An antibody Fv against a HigA family antidote protein

We start with an antibody Fv seated on a HigA family addiction module antidote protein from Enterobacterales, or possibly one domain of it. All structures here are computed, and each effect comes from a prediction model's score for the interface, not from measurement.

Target: MSTEKSEPTTVGEMLNEEFLIPLNISPNELAALMGTSHERIRLIIENGQRLTPEEAMLFSEIFSTDVLFWTRLQKIHDAWASK

Starting design: VH: QVQLVESGGGVVQPGRSLRLSCAASGFTFSDYNMHWVRQAPGKGLEWVALILHDGSRKYYADSVKGRFTISRDNSKNTVYLQVNTLRAEDTALYYCARDSKIGLLSLFGSLDYWGQGTLVTVSS VL: QSVLTQPPSVSAAPGQMVTISCSGSSSNIGAFHVSWYQHLPGTAPKLLIYDNNKRPSGIPDRFSGSKSGTSVTLGITGLQTGDEADYYCGTVDLSRRAGVFGGGTKLTVL

The predicted pose of the binder on its target:
Amino acid sequence: MSTEKSEPTTVGEMLNEEFLIPLNISPNELAALMGTSHERIRLIIENGQRLTPEEAMLFSEIFSTDVLFWTRLQKIHDAWASK
Amino acid sequence: QVQLVESGGGVVQPGRSLRLSCAASGFTFSDYNMHWVRQAPGKGLEWVALILHDGSRKYYADSVKGRFTISRDNSKNTVYLQVNTLRAEDTALYYCARDSKIGLLSLFGSLDYWGQGTLVTVSS
Amino acid sequence: QSVLTQPPSVSAAPGQMVTISCSGSSSNIGAFHVSWYQHLPGTAPKLLIYDNNKRPSGIPDRFSGSKSGTSVTLGITGLQTGDEADYYCGTVDLSRRAGVFGGGTKLTVL
């Protein structure tokens, strides 16, 4: 019988810790690339807000990831959070 | 027709330097990120460096970080690789390659056009 | 060796089919689009597949790519003697903050 899994990585954690910091990209620079506000990026990182489909596509273009990478990560966290 | 022509390779002693050049034509050079990739004799491809289209950011393989410098002059349609403090393991054919992604902070698109390479041989 | 693992060689007869695997991790193939390159001796490398499974203009549909988890596969059908080359997978490795290539696979057409 498996126990309850720990909280999966949020999109904001993945974005900040595995992409922005290692690549030396500020949240403000990312906001400019996306045509969005710095506050929107902060809400994703700090408050764990979900990406829109357009934002997931922009992340995939900016970071050369599969678009499913971001949407799958979000779906996994959503499933955990709904418990 | 996209064309990339590398030059500046040669035979040098360890610890010396070379400046490699890559002349680009047939596309709007200032829109594209550019890469250097090398291949040592009998070995596979090794990514070396990336410079963004506007020169604002540069990224290097750990094996060359601190010794190599990538740069570009968009007025001359040319990307450069300054290769300093050369070691025997830097012996390779050095390719210039164009990133397929235009003007984004995409760090590594696909490399859709390559030059024929310029040979650097480091020997004592 | 390379963080992306390819078999060192594969072989098949003309007209047959071959696959070339490339295995990585969640920090590279699991996150990023993968490309495949053909390198014929004495020439520049040539892009065969981009974005995991797409062909540039001029690449025949007997070349195909696929991704599953942290692995990608290049498929070549209808083998021709002109397909003898080295084949490389390439992508980003985020932990290295770098582009990476597989070690290469030499295809021999017997």

Numbering runs sequentially along each chain. Binder residues carry VH or VL, and unprefixed residues belong to the target.

VL CDR1 lies along the target's loop from Ser64 to Asp66. VL Ala31 and VL His33 make backbone hydrogen bonds to it, and between them VL Phe32 nestles against Phe19, Phe63, Ser64 and Thr65. VL CDR3 covers Glu18, Phe19 and Pro22. VH CDR2 reaches Leu23, Asn24 and Glu29, while VH CDR3 runs from Leu23 and Ile25 across to Glu61 and Ser64. This design is our first lead.

Variant 1. Serine in place of VL Ala31 is predicted to be harmless, with little change either way. Like alanine, it forms a backbone hydrogen bond with Asp66 and rests against Phe69. VH Arg57 also picks up contact with Ile25, to no evident benefit. We keep alanine.

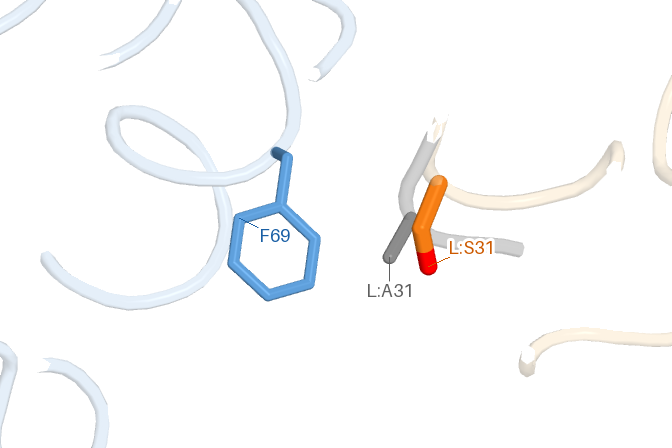
Serine in place of VL Ala31 beside Phe69, with the old side chain gray, the new one orange and target residues blue. Dashes in these pictures mark polar contacts in a single prediction; the description keeps to bonds found in a majority of the models.

Variant 2. With aspartate in place of VL His33, predicted binding is weaker. Histidine's backbone bond to Ser64 disappears, aspartate finds no lasting partner, and the Fv sits differently. A negative charge is probably unwelcome near Glu61 and Asp66. Histidine stays.

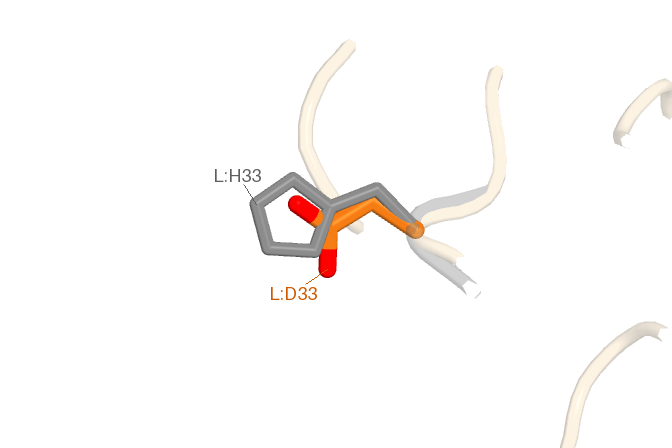
Aspartate in place of VL His33, with the old binder laid onto the new pose and no target residue near enough to draw.

Variant 3. Aspartate in place of VL Gly30, together with tryptophan in place of VL Phe32, is far less likely to bind, by the model. Glycine only grazes Phe69, but phenylalanine fills the space by Phe19 and Phe63, and without them the complex cannot be placed reliably. The larger ring may not fit, or the acid may be repelled by Asp66. We cannot separate the two, and keep neither.

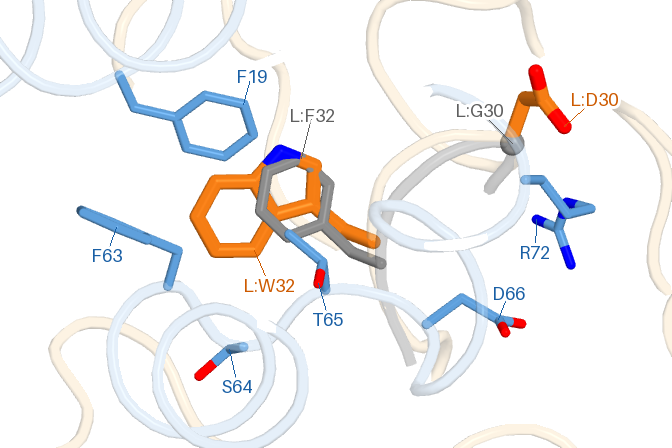
Aspartate in place of VL Gly30 and tryptophan in place of VL Phe32, with Phe19, Phe63, Ser64, Thr65, Asp66 and Arg72.

Variant 4. Glycine in place of VL Ala31 is expected to reduce affinity. The backbone bond with Asp66 survives, but contact with Phe69 goes, as does the hydrogen bond from VH Ser106 to Ser64. Since alanine and serine both serve, a small side chain seems useful for touching Phe69 or steadying the loop. The lead is unchanged.

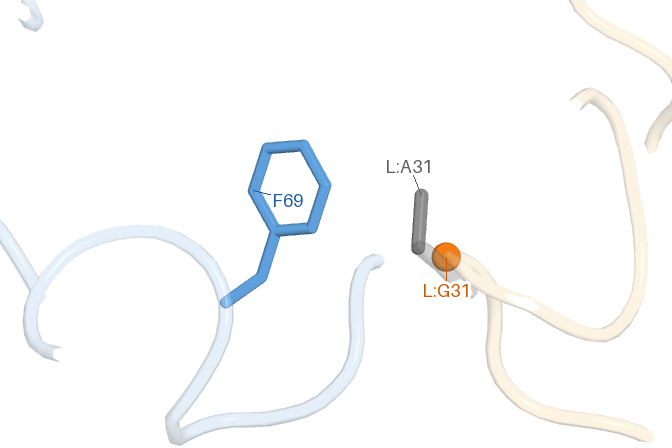
Glycine in place of VL Ala31, next to Phe69.

Variant 5. Arginine in place of VL Phe32 makes predicted binding much weaker. The original ring lies against Phe19, Phe63, Ser64 and Thr65, whereas with arginine the model finds no dependable arrangement. This edit comes alone, so the position itself matters, probably because a flexible, charged chain is a poor substitute for a ring among aromatic neighbors. We retain phenylalanine.

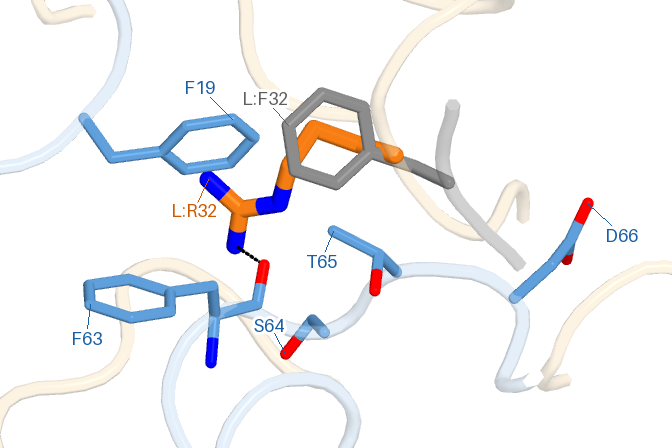
Arginine in place of VL Phe32, with Phe19, Phe63, Ser64, Thr65 and Asp66.

Variant 6. Glutamine in place of VH Tyr59, combined with glycine in place of VL Phe32, is far inferior by the score. Tyrosine leans on Leu23 and hydrogen bonds to its backbone, while phenylalanine covers Phe19 and Phe63. With both rings gone, the binding mode becomes uncertain. Lost nonpolar surface is a plausible cause, though we cannot apportion it. Both edits are dropped.

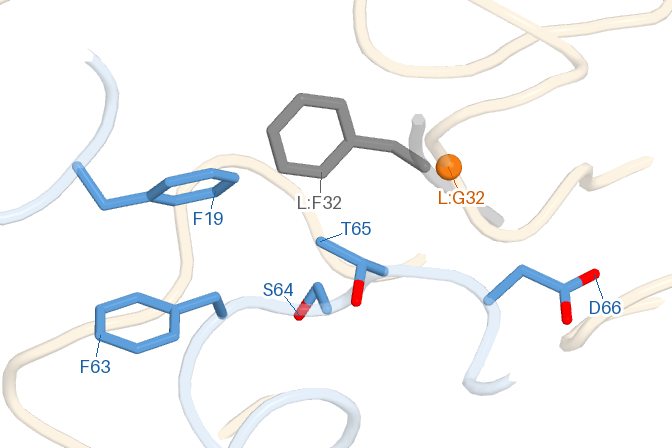
Glycine in place of VL Phe32, with Phe19, Phe63, Ser64, Thr65 and Asp66.

Variant 7. Glutamate in place of VH Phe108 is predicted to be harmful. Phenylalanine bonds to Ser64 through its backbone, which glutamate could also do in principle, yet the model no longer settles on a placement. That contact alone does not explain the loss. Perhaps the ring supports VH CDR3, or another acid is unwelcome on this acidic surface. Phenylalanine stays.

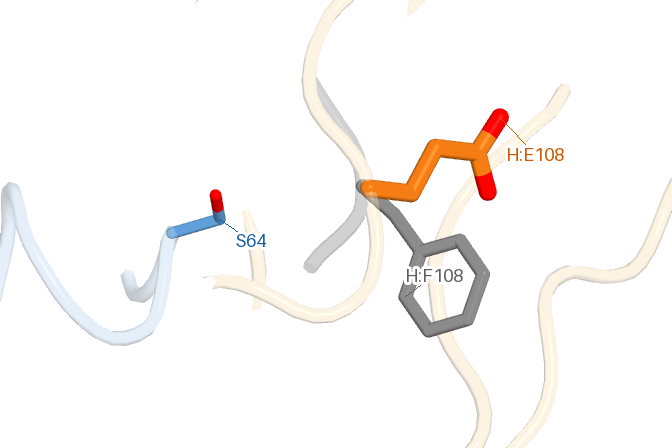
Glutamate in place of VH Phe108, near Ser64.

Variant 8. Lysine in place of VH Arg57, along with glycine in place of VH Ser106, is far more likely to bind, by the model. Lysine preserves arginine's hydrogen bond to the Asn24 backbone and its salt bridge with Glu29, and adds contact with Ile25. Glycine gives up serine's bond to Ser64 and only brushes Ile62.

These modest changes hardly explain so large a gain. The slimmer lysine may fit better, or glycine may let VH CDR3 relax, but neither is tested alone. The pair becomes the current lead.

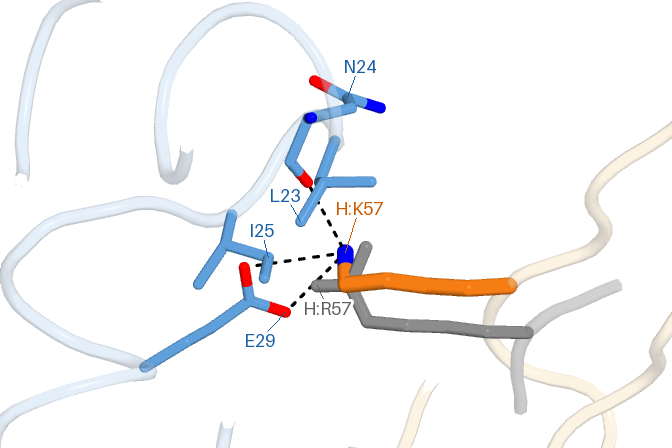
Lysine in place of VH Arg57, with Leu23, Asn24, Ile25 and Glu29.

Variant 9. Isoleucine in place of VH Leu104 leaves predicted binding about the same. In the current lead this leucine has no consistent partner, while isoleucine reaches Leu33. An extra nonpolar contact evidently need not bring a gain, and we keep leucine.

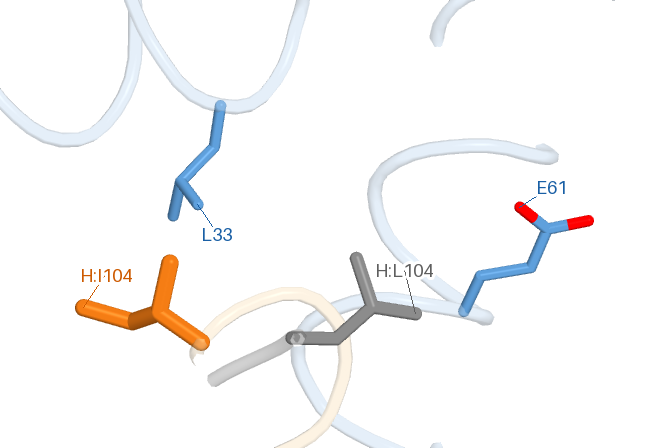
Isoleucine in place of VH Leu104, with Leu33 and Glu61.

Variant 10. Histidine in place of VL Arg97 is expected to enhance affinity. Both residues lie against Pro22, so the contacts offer no clear reason. A compact ring may sit on proline more comfortably than a long, mobile side chain does. Histidine joins the current lead.

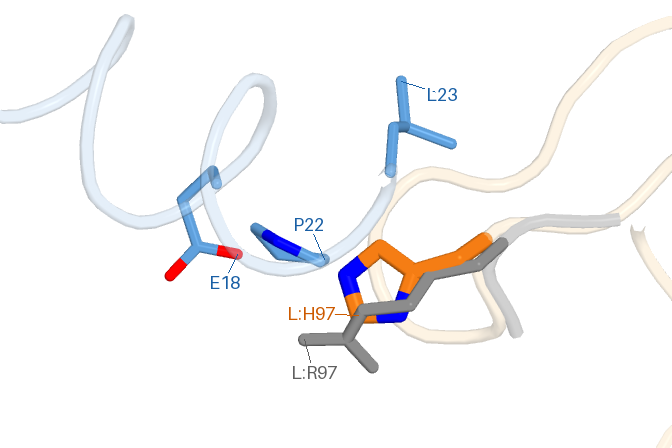
Histidine in place of VL Arg97, with Glu18, Pro22 and Leu23.

Variant 11. Serine in place of VL Asn52 is inferior by the score. Asparagine hydrogen bonds to Asp66, but serine holds no target residue, and VL His33 also loses contact with Thr65. Serine can donate a hydrogen bond, but it is probably too short to do so here. Asparagine remains.

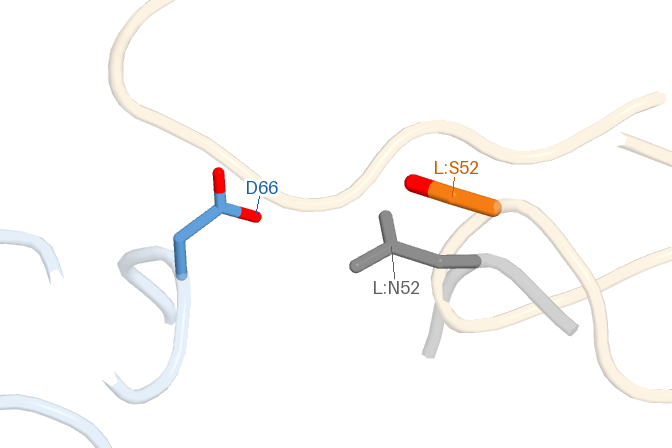
Serine in place of VL Asn52, near Asp66.

Variant 12. Lysine in place of VH Tyr59 is predicted to be very harmful. Tyrosine's packing and hydrogen bond at Leu23 give way to glancing contact with Pro22 and Leu23. VH Phe108 now meets Leu23, while VH Leu107 loses a backbone bond that it makes with Ile62 in the current lead. Tyrosine seems to suit this spot by offering both a broad nonpolar face and a hydroxyl, and we keep it.

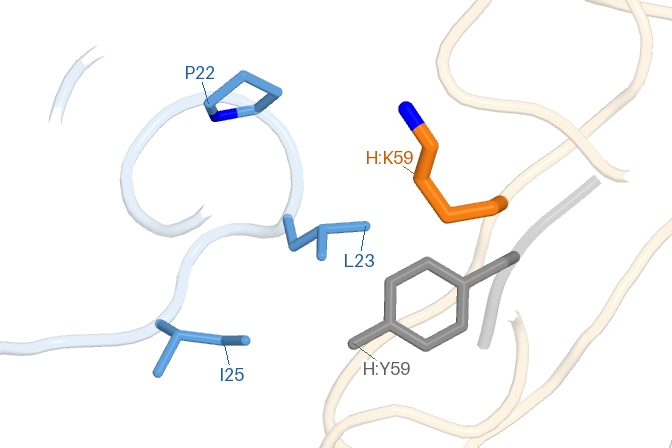
Lysine in place of VH Tyr59, with Pro22, Leu23 and Ile25.

Variant 13. With arginine in place of VL His33, predicted binding is stronger. In the current lead, histidine bonds to the backbones of Ser64 and Thr65 and touches Thr65 and Asp66. Arginine keeps those bonds and lies along Ser64 and Thr65. It also hydrogen bonds to both the backbone and side chain of Ser60 and forms a salt bridge with Glu61.

Recall that aspartate here weakens predicted binding. Together, the results suggest that this position rewards reach and positive charge. Arginine enters the current lead.

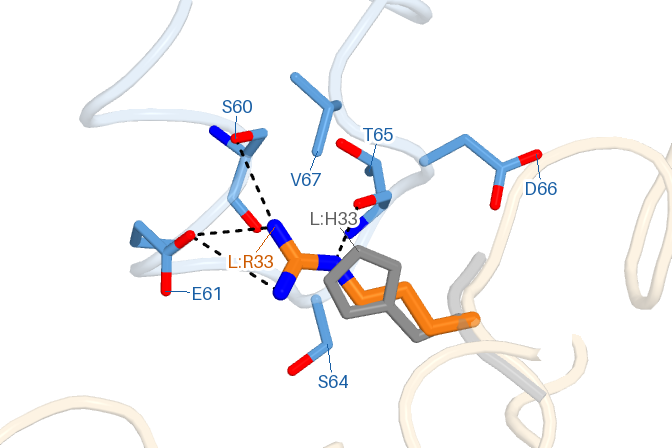
Arginine in place of VL His33, with Ser60, Glu61, Ser64, Thr65, Asp66 and Val67.

Variant 14. Glutamine in place of VH Leu105 is predicted to be essentially neutral. Leucine now only skims Leu33 and Ile62, and glutamine similarly skims Glu61 and Ile62. So lightly engaged a position apparently accepts a polar group. The current lead stands.

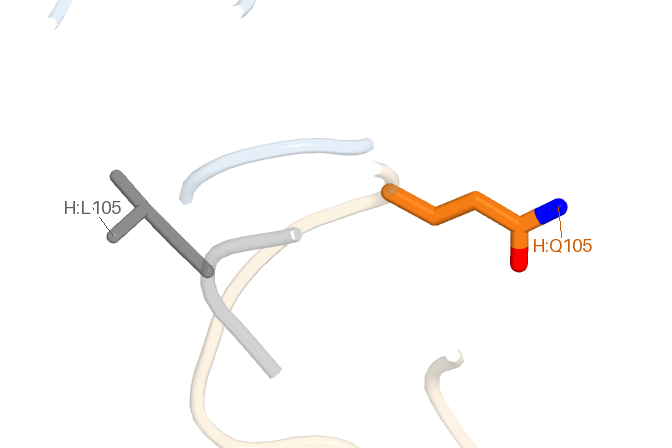
Glutamine in place of VH Leu105, with the old binder laid onto the new pose and no target residue within drawing range.

Variant 15. Valine in place of both VH Leu105 and VH Leu107 is about as likely to bind, by the model. VH Val105 remains peripheral, near Glu61 and Ile62. VH Val107 trades leucine's faint contact with Leu23 for bonds from its backbone to Ile62 and Ser64. Elsewhere, VH Lys57 packs against Asn24 and VH Lys101 against Ser64, while VH Leu104 leaves Leu33, which it touches in the current lead. The gains and losses may cancel, and neither edit is kept.

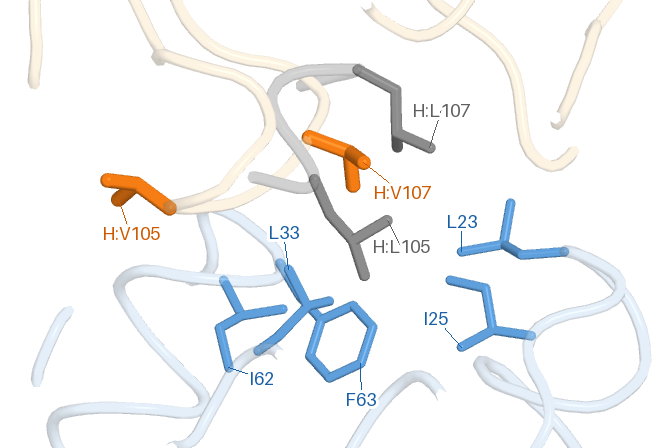
Valine in place of VH Leu105 and VH Leu107, with Leu23, Ile25, Leu33, Ile62 and Phe63.

Variant 16. Asparagine in place of VH Leu105 is expected to leave affinity much as it is. Marginal contact with Leu33 and Ile62 becomes marginal contact with Glu61 and Ile62, as with glutamine. This side chain again appears to contribute little, and leucine stays.

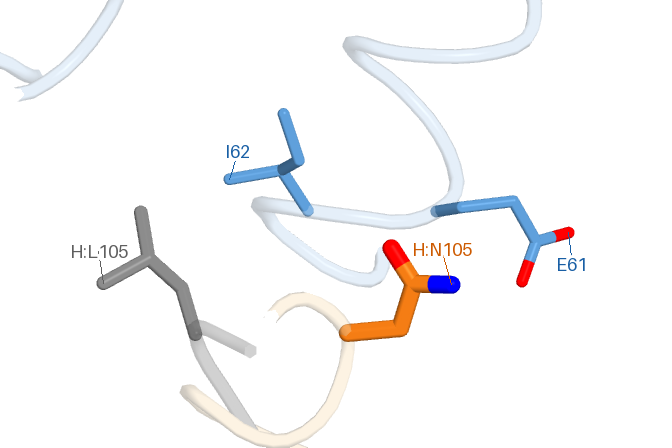
Asparagine in place of VH Leu105, with the old binder laid onto the new pose, beside Glu61 and Ile62.

Variant 17. Isoleucine in place of both VH Leu104 and VH Leu105 is comparable by the score. VH position 104 switches from Leu33 to Ile62, while VH position 105 goes from light contact to packing against Ile25 and Leu33. The loop tip seems able to cover this nonpolar patch in several equivalent ways. We keep both leucines.

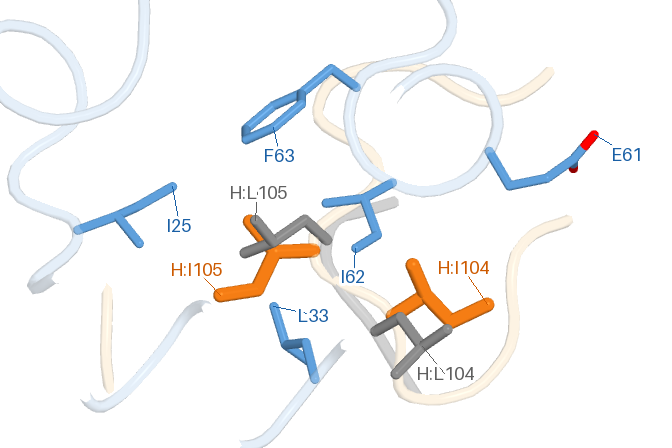
Isoleucine in place of VH Leu104 and VH Leu105, with Ile25, Leu33, Glu61, Ile62 and Phe63.

Variant 18. Tyrosine in place of VL Ile29, paired with methionine in place of VL Leu94, is less likely to bind, by the model. Isoleucine's slight contact with Asp66 vanishes, and methionine keeps leucine's contact with Phe19 but loses Glu18. Bulky tyrosine may disturb VL CDR1, or methionine may fit less snugly. Either could be responsible, and both are set aside.

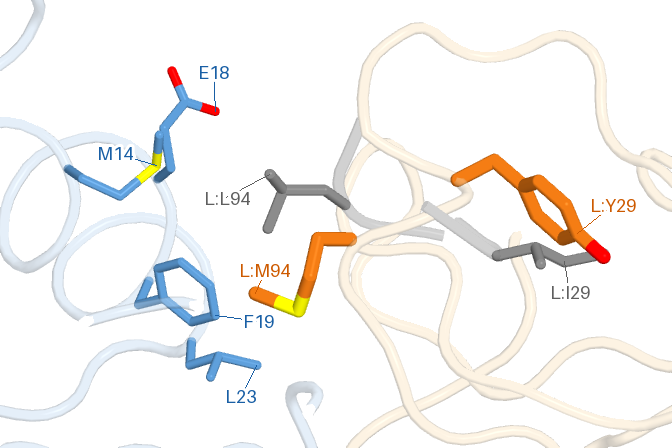
Tyrosine in place of VL Ile29 and methionine in place of VL Leu94, with Met14, Glu18, Phe19 and Leu23.

The best design overall is therefore variant 13, carrying VH Lys57, VH Gly106, VL Arg33 and VL His97. It is far superior to the start by the score, and its interface is modelled with confidence.

Final design: VH: QVQLVESGGGVVQPGRSLRLSCAASGFTFSDYNMHWVRQAPGKGLEWVALILHDGSKKYYADSVKGRFTISRDNSKNTVYLQVNTLRAEDTALYYCARDSKIGLLGLFGSLDYWGQGTLVTVSS VL: QSVLTQPPSVSAAPGQMVTISCSGSSSNIGAFRVSWYQHLPGTAPKLLIYDNNKRPSGIPDRFSGSKSGTSVTLGITGLQTGDEADYYCGTVDLSRHAGVFGGGTKLTVL

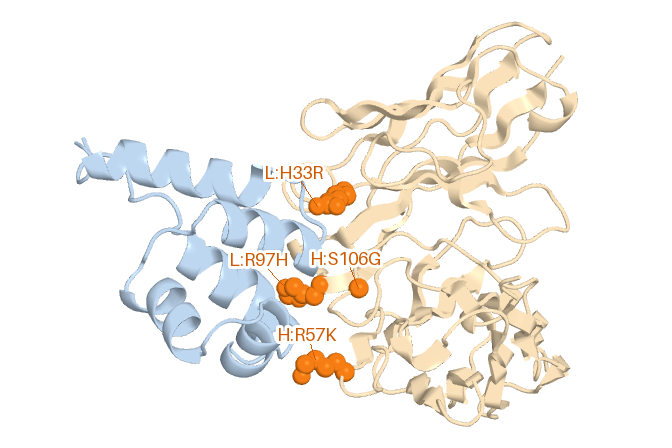
The whole final complex, with the target pale blue, the binder pale orange and side chains that differ from the start as orange spheres.

So what does this target want? The predictions favor phenylalanine at VL 32 against Phe19, and tyrosine at VH 59 against Leu23. Along the acidic stretch from Glu61 to Asp66, they favor the long, positive arginine at VL 33 and asparagine's amide at VL 52, with VH Lys101 and VL Lys67 bonding alongside, though those two are untested. They also favor a small side chain at VL 31, histidine at VL 97 over Pro22, phenylalanine at VH 108, and the pairing of VH Lys57, by Glu29, with VH Gly106.

The substitutions tried at VH 104, 105 and 107 make little predicted difference. What the predictions disfavor is replacing VL Phe32 or VH Tyr59, putting an acid at VL 33 or VH 108, trimming VL 31 to glycine or VL 52 to serine, and combining VL Tyr29 with VL Met94.